The target was the catalytic subunit of an archaeal molybdopterin synthase.

Target sequence: MGDVPHAGVYEKDSLDLRKVFSQVLDFVSDGRTGAVAFFVGVVKSSGSAGKDVEVLEMESYVEHANQAIERICDEVVAEYGLNYAGVWHLVGRFGLGEAVVLVAVCGRGRKEVLAALPVIVERYKREPALFKKEVYIDGTHQWIEGA

Starting binder sequence: SEEEAREELRAVLEFLPERAGTAEDLVQLFVIVLLQFSRYLPPLTLARIAREVIAGQPEIEMRVYPDPEDGSVRVVFSGLNENGEPFTYRVLLR

Modelled complex:
Amino acid sequence: MGDVPHAGVYEKDSLDLRKVFSQVLDFVSDGRTGAVAFFVGVVKSSGSAGKDVEVLEMESYVEHANQAIERICDEVVAEYGLNYAGVWHLVGRFGLGEAVVLVAVCGRGRKEVLAALPVIVERYKREPALFKKEVYIDGTHQWIEGA
Amino acid sequence: SEEEAREELRAVLEFLPERAGTAEDLVQLFVIVLLQFSRYLPPLTLARIAREVIAGQPEIEMRVYPDPEDGSVRVVFSGLNENGEPFTYRVLLR
Repeated sequence: MGDVPHAGVYEKDSLDLRKVFSQVLDFVSDGRTGAVAFFVGVVKSSGSAGKDVEVLEMESYVEHANQAIERICDEVVAEYGLNYAGVWHLVGRFGLGEAVVLVAVCGRGRKEVLAALPVIVERYKREPALFKKEVYIDGTHQWIEGA
Repeated sequence: SEEEAREELRAVLEFLPERAGTAEDLVQLFVIVLLQFSRYLPPLTLARIAREVIAGQPEIEMRVYPDPEDGSVRVVFSGLNENGEPFTYRVLLR
């Protein structure tokens, strides 16, 4: 595991997701990993309320979210026989096009990796205490189900 | 365990009032958390804990409608927004 940061919730400026991506690629150079898949959540302009999003605000009850993320990663690794899984979710304020979350799934082959990725993505969006607020160009906002 | 899930739900719901800017925001967050925990706790347990926590917010009304046929619970939150206009949010817990 070495240099890969612990999966969990981070303030936006305390973790660089591009660096984490690179650290995962270094980690899987172990001769035992044959496939890696990533998911990145990115802020888009088309919001859930049919209004244009100006800012995405992510908040968390960090201790509970971290426990849920750890559980999700451990369970998905065990269920699919993976070598590693991680979720790094940022909190703070995000503009259009900024990355908010990185997910990594690493395994011996593509079969288990591709089967596990949608599962870990759906679970991290629903189970941790993460709260997404869409702030619209017209000055209104809405709290959205799902991270 | 179910006891651990109940304790976690209460802690998360009790965290929300200090983060919500308005009564309507708080209700939106309550709905989100109830849905987050619906896979771990029975619908009536979810509703009871939410009622206990929301009791500290007298401007928000919470009504609970159990369905005896399928065990689901419909929860209706209502109140007034910043402009004095009514809001209503409904969630179905299964």

Every structure and binding outcome here was computed, and nothing was measured.

The first candidate changed the binder's E to Q at position 8, where the glutamate, in helix 1, rested against target H64. It was predicted to bind more tightly and became the template, the design on which further replacements were made. The glutamine stayed against H64 and added a hydrogen bond to target Q67, suggesting that a neutral amide, able to donate as well as accept, suited this spot.

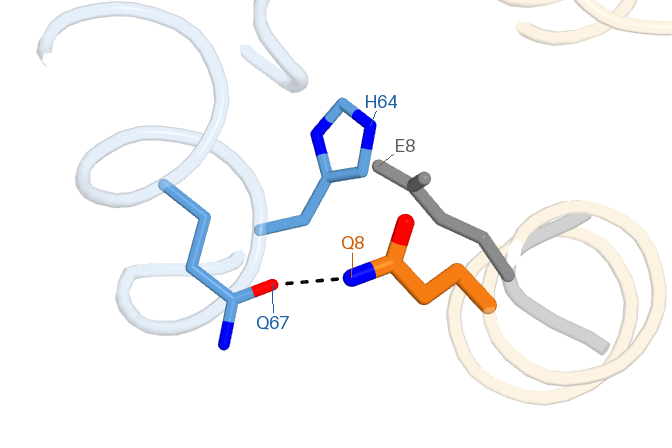
E to Q at binder position 8 beside target H64 and Q67, with the old side chain gray, the new one orange and target residues blue. Throughout, dashed lines are the polar contacts of just the one model drawn; some don't hold up in repeat predictions, and the text doesn't count them.

In helix 2, R to P at position 39 replaced an arginine that formed a salt bridge with target E127 but lay near the like-charged target R123. Predicted binding was essentially unchanged, and the template stayed. Proline made no lasting contact, so losing an attraction and a repulsion together may have evened out.

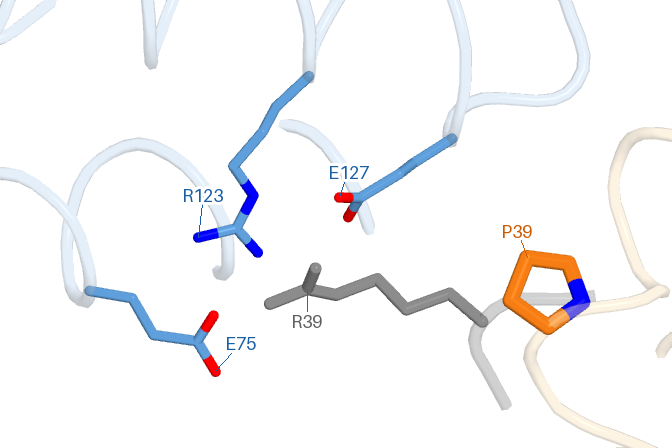
R to P at position 39, with target E75, R123 and E127.

The next candidate paired R to F at position 39 with Y to H at position 40, where the tyrosine hydrogen-bonded to target E127. The calculation strongly disfavored it and gave no reliable binding arrangement. Since R39 had been dispensable, the cause was perhaps the added phenyl ring, the histidine or their combination.

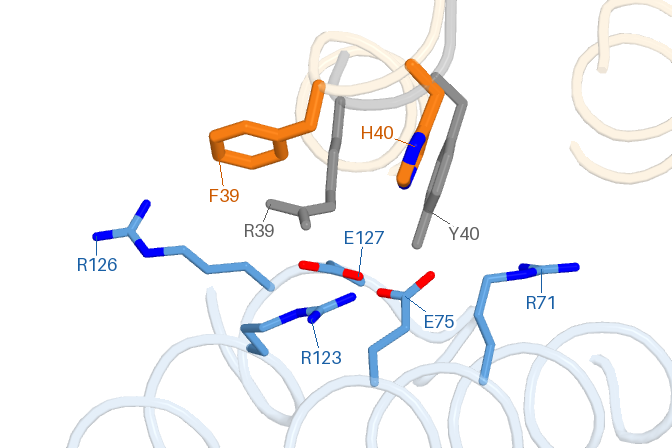
R to F at position 39 and Y to H at position 40, overlaid on the template's pose near target R71, R123 and E127.

Helix 1 then received E to R at position 7 and F to W at position 15. The glutamate had no persistent partner, while the phenylalanine touched target Y61. This candidate was predicted to bind much more tightly, and both replacements entered the template. Binder R7 also lacked a steady partner, but W15 spanned target S60, Y61 and F131. The broader indole probably covered this aromatic patch better, although neither replacement was tried alone.

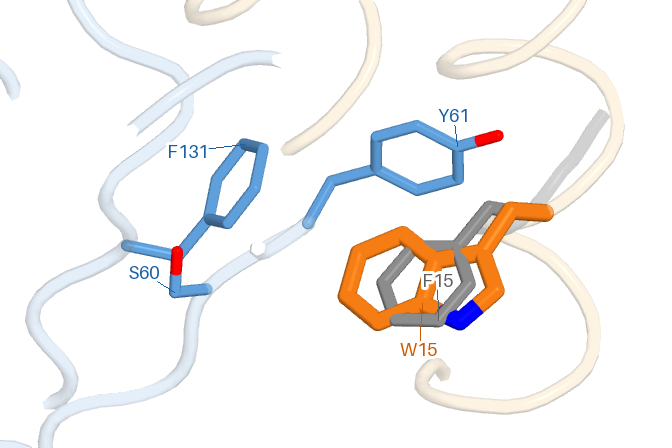
F to W at position 15, with target S60, Y61 and F131.

R to K at position 19 exchanged the helix 1 residue that formed a salt bridge with target E59. The calculation had no real preference, so the template kept arginine. Lysine lay against E59 and preserved the bridge, suggesting that either positive side chain could serve.

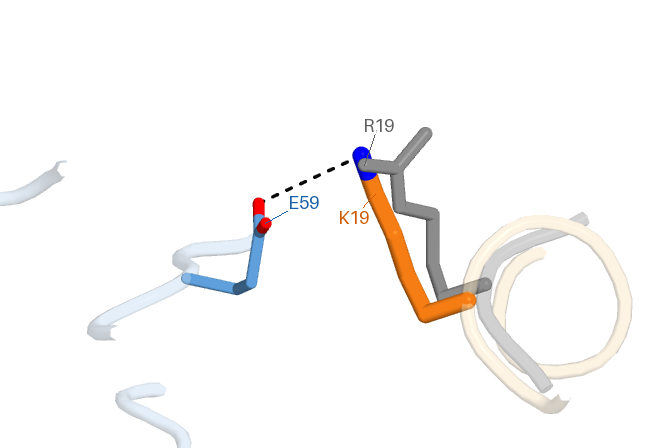
R to K at position 19, with target E59.

A to Y at position 11 came with Y to L at position 40. The alanine only grazed target Y61, whereas binder Y40 lay against target R71 and hydrogen-bonded to target E127. The pair was predicted to destabilize the complex. The new side chains merely brushed Y61 and R71, respectively, and binder Q8 lost its hydrogen bond. Leucine, with neither a ring nor a polar group, may have suited its charged surroundings poorly, though binder Y11 could have contributed.

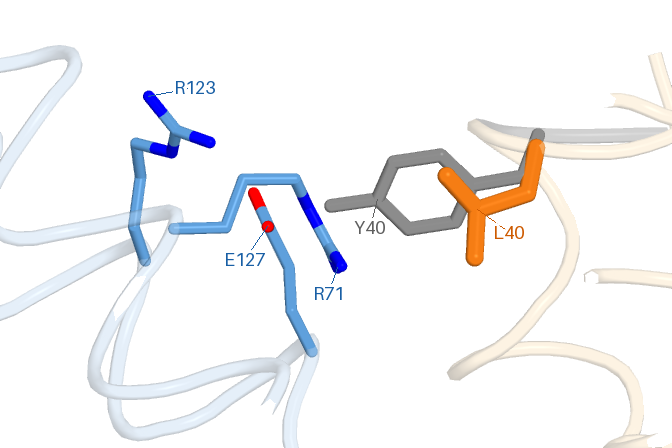
Y to L at position 40, with target R71, R123 and E127.

Another candidate combined Q to K at position 36 with Y to F at position 40. Both old residues touched target E127, and the glutamine, in helix 2, hydrogen-bonded to the backbone of target P128 and L130. Predicted affinity held about level, and the template was retained. Lysine kept those backbone bonds and phenylalanine still met E127, so a donor and a ring were apparently adequate substitutes.

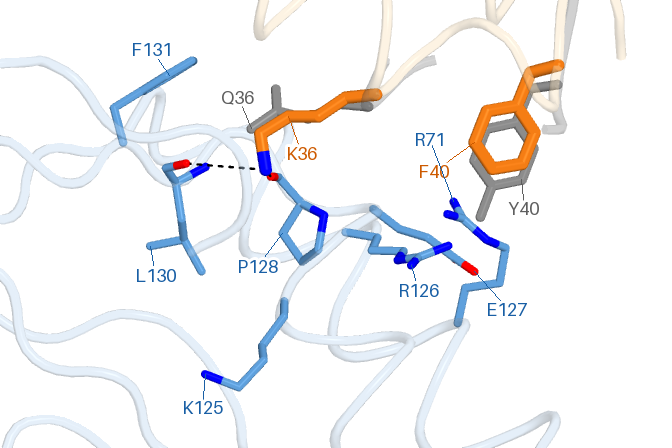
Q to K at position 36 and Y to F at position 40, with target R71, E127, P128 and L130.

L to H at position 29 was tried with Y to W at position 40. The leucine, in helix 2, nestled against target F131 and W143, and the tyrosine against target R71 and E127. Much weaker binding was predicted. Histidine still reached both rings and tryptophan reached E127, but binder D25 lost its packing against target H141 and W143, and binder Q8 its hydrogen bond. A polar residue on a hydrophobic patch was a plausible cause, as was the extra bulk at position 40.

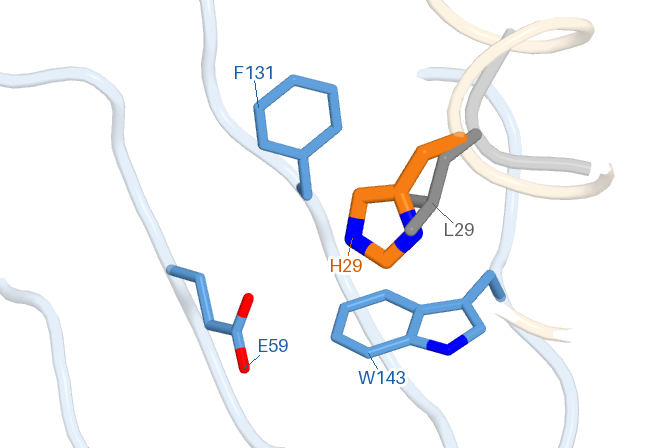
L to H at position 29, with target E59, F131 and W143.

Next came A to L at position 11, L to F at position 16 and L to K at position 29. The alanine skimmed target Y61, and both original leucines touched target F131. This set was heavily disfavored by the calculation, leaving no trustworthy complex to inspect. Burying a lysine may have been costly, or the larger helix 1 residues may have crowded the interface.

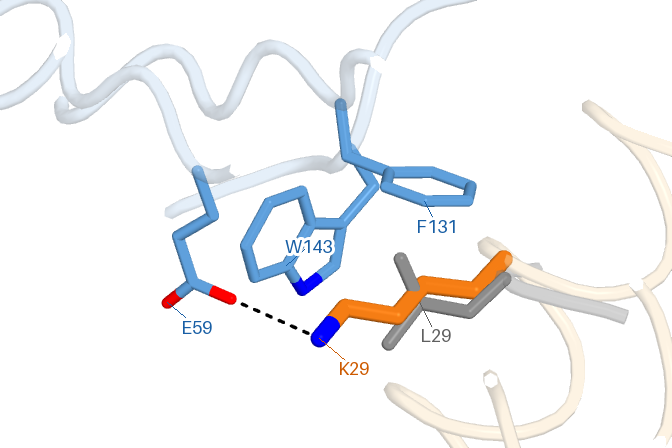
L to K at position 29, with target E59, F131 and W143.

W to F at position 15 and Q to H at position 36 altered the residues covering the target's aromatic patch and bonding to its backbone. Together they were predicted to destabilize the complex greatly. Phenylalanine fell short of target F131, and histidine bonded to the backbone of target R126 and E127 instead of P128 and L130. This fitted a preference for the larger ring at position 15, although the shifted bonds could also have mattered.

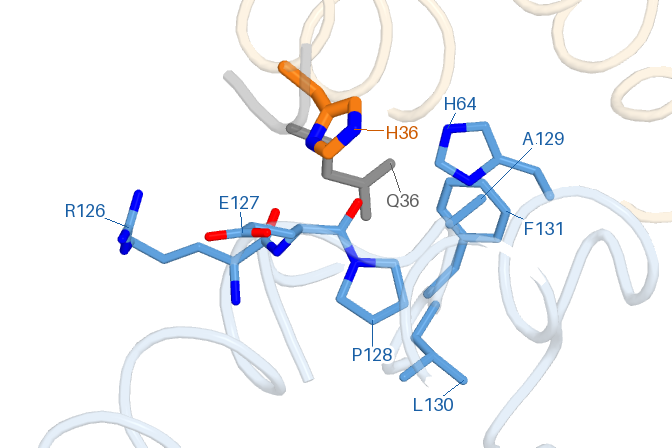
Q to H at position 36, with target R126, E127, P128 and L130.

On its own, L to P at position 16 replaced a side chain that leaned on target F131. The candidate was predicted to bind more weakly. Proline lost that contact and, lacking a backbone amide hydrogen, may also have disturbed helix 1.

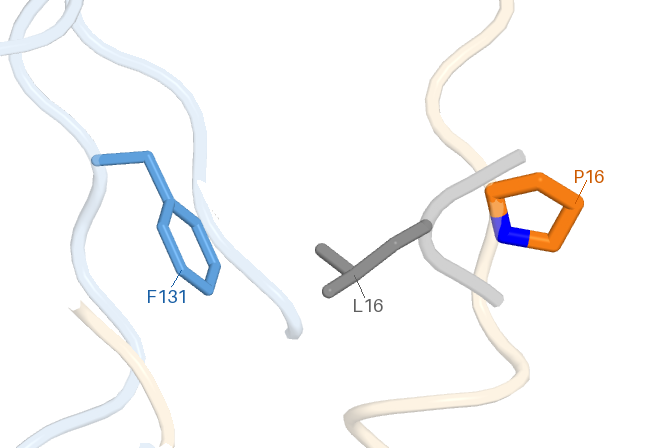
L to P at position 16, with target F131.

One candidate joined V to R at position 12, R to Q at position 19 and R to W at position 39. The valine sat against target Y61 and A129, while the arginines paired with target E59 and E127. The calculation sharply disfavored it and could not place the binder with confidence. A long, charged residue in the valine's niche was one possible cause, inseparable from the removal of the salt bridges.

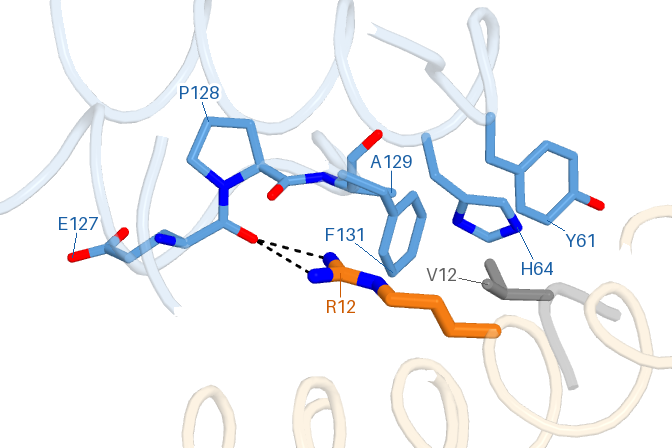
V to R at position 12, with target Y61, A129 and F131.

Helix 2 then took L to E at position 29, I to L at position 32 and R to E at position 39. The leucine and isoleucine shared target F131 and W143, the isoleucine also reached target I144 and E145, and the arginine bridged to target E127. Binding was predicted to be far weaker, with no dependable pose. The glutamates may have put negative charge against aromatic rings and beside E127, but no single replacement could be blamed.

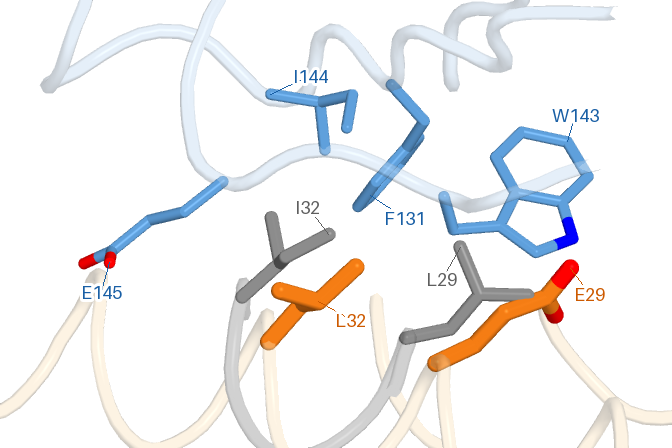
I to L at position 32 and L to E at position 29, with target F131, W143, I144 and E145.

Y to F at position 40, now alone, removed the hydroxyl that bonded to target E127. The computed stability of the complex hardly moved, and the template kept tyrosine. The ring still lay against target R71 and E127, implying that the hydrogen bond had added little.

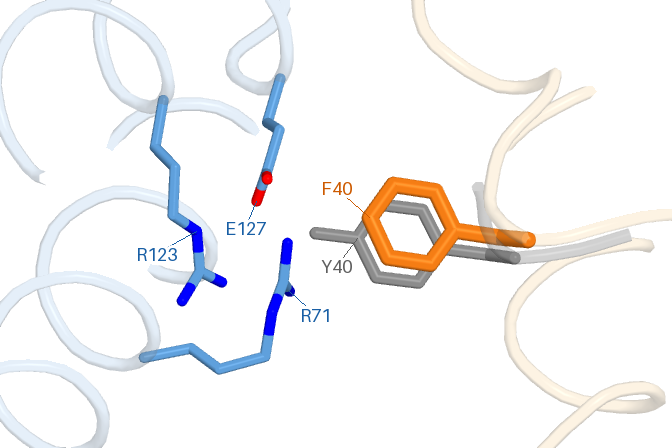
Y to F at position 40, with target R71, R123 and E127.

D to H at position 25 accompanied I to M at position 32. Both old residues touched target W143 from helix 2, and the aspartate also hydrogen-bonded to target H141. The pair was predicted to destabilize the complex severely, and the binder's placement was too uncertain to show why. The short acid, the branched isoleucine or both may have provided a fit that the substitutes could not.

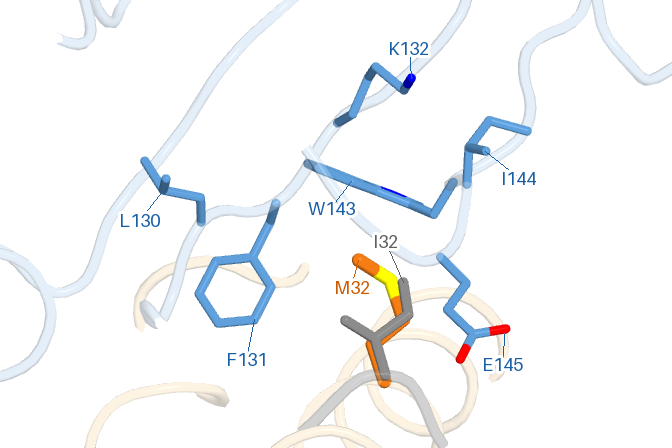
I to M at position 32, with target F131, W143, I144 and E145.

R to K at position 19 was then combined with V to T at position 33 and Y to E at position 40. The arginine paired with target E59, the valine touched target F131, and the tyrosine met target R71 and E127. The calculation favored this candidate, which became the template. Binder E40 formed a salt bridge with R71 and a hydrogen bond to target H64. Binder K19 kept its bridge and also reached target W143, while the threonine only grazed F131. Because lysine alone had changed little, the new charge pair was a likely contributor, though it was never isolated.

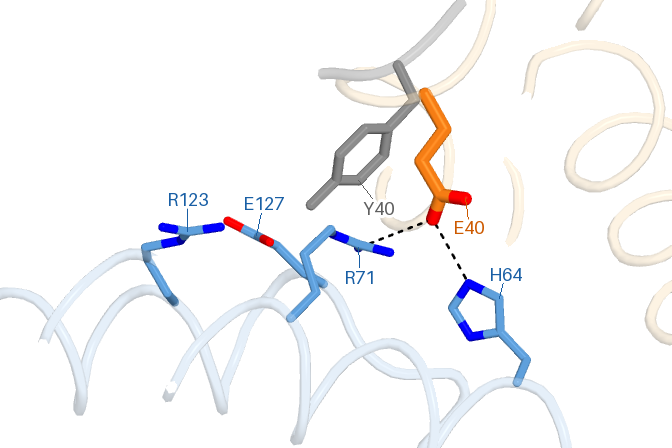
Y to E at position 40, with target H64, R71, R123 and E127.

That candidate was the best of the series and was predicted to bind much more tightly than the starting binder. It carried forward R7, Q8, W15, K19, T33 and E40, and in its confidently modelled interface binder R7 also formed a salt bridge with target E63.

Final binder sequence: SEEEARRQLRAVLEWLPEKAGTAEDLVQLFVITLLQFSRELPPLTLARIAREVIAGQPEIEMRVYPDPEDGSVRVVFSGLNENGEPFTYRVLLR

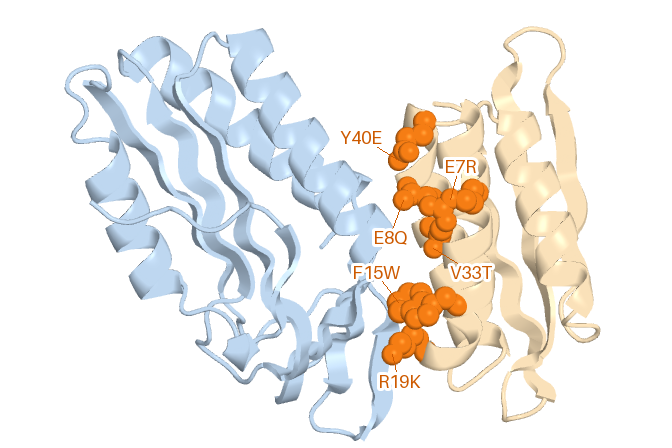
The whole final complex, with the target pale blue, the binder pale orange and side chains that differ from the start as orange spheres.

Overall, the predictions favored a binder that covered target Y61, F131 and W143 with hydrophobic side chains: a broad tryptophan at position 15 and aliphatic residues at 12, 16, 29 and 32. Around this core they favored a neutral amide at 8 for target Q67. The best candidates also had a positive residue at 19 for target E59, an aspartate at 25 for target H141, and a donor at 36 for the backbone of target P128 and L130. Position 40 accepted tyrosine or phenylalanine, and in the best combination held a glutamate facing target R71, while the arginine at 39 was dispensable. The clearest thing to avoid was proline at 16. On the less direct evidence of combined replacements, the predictions also argued against polar or charged residues at 29, arginine at 12, a smaller ring at 15, and changing 25 and 32 together.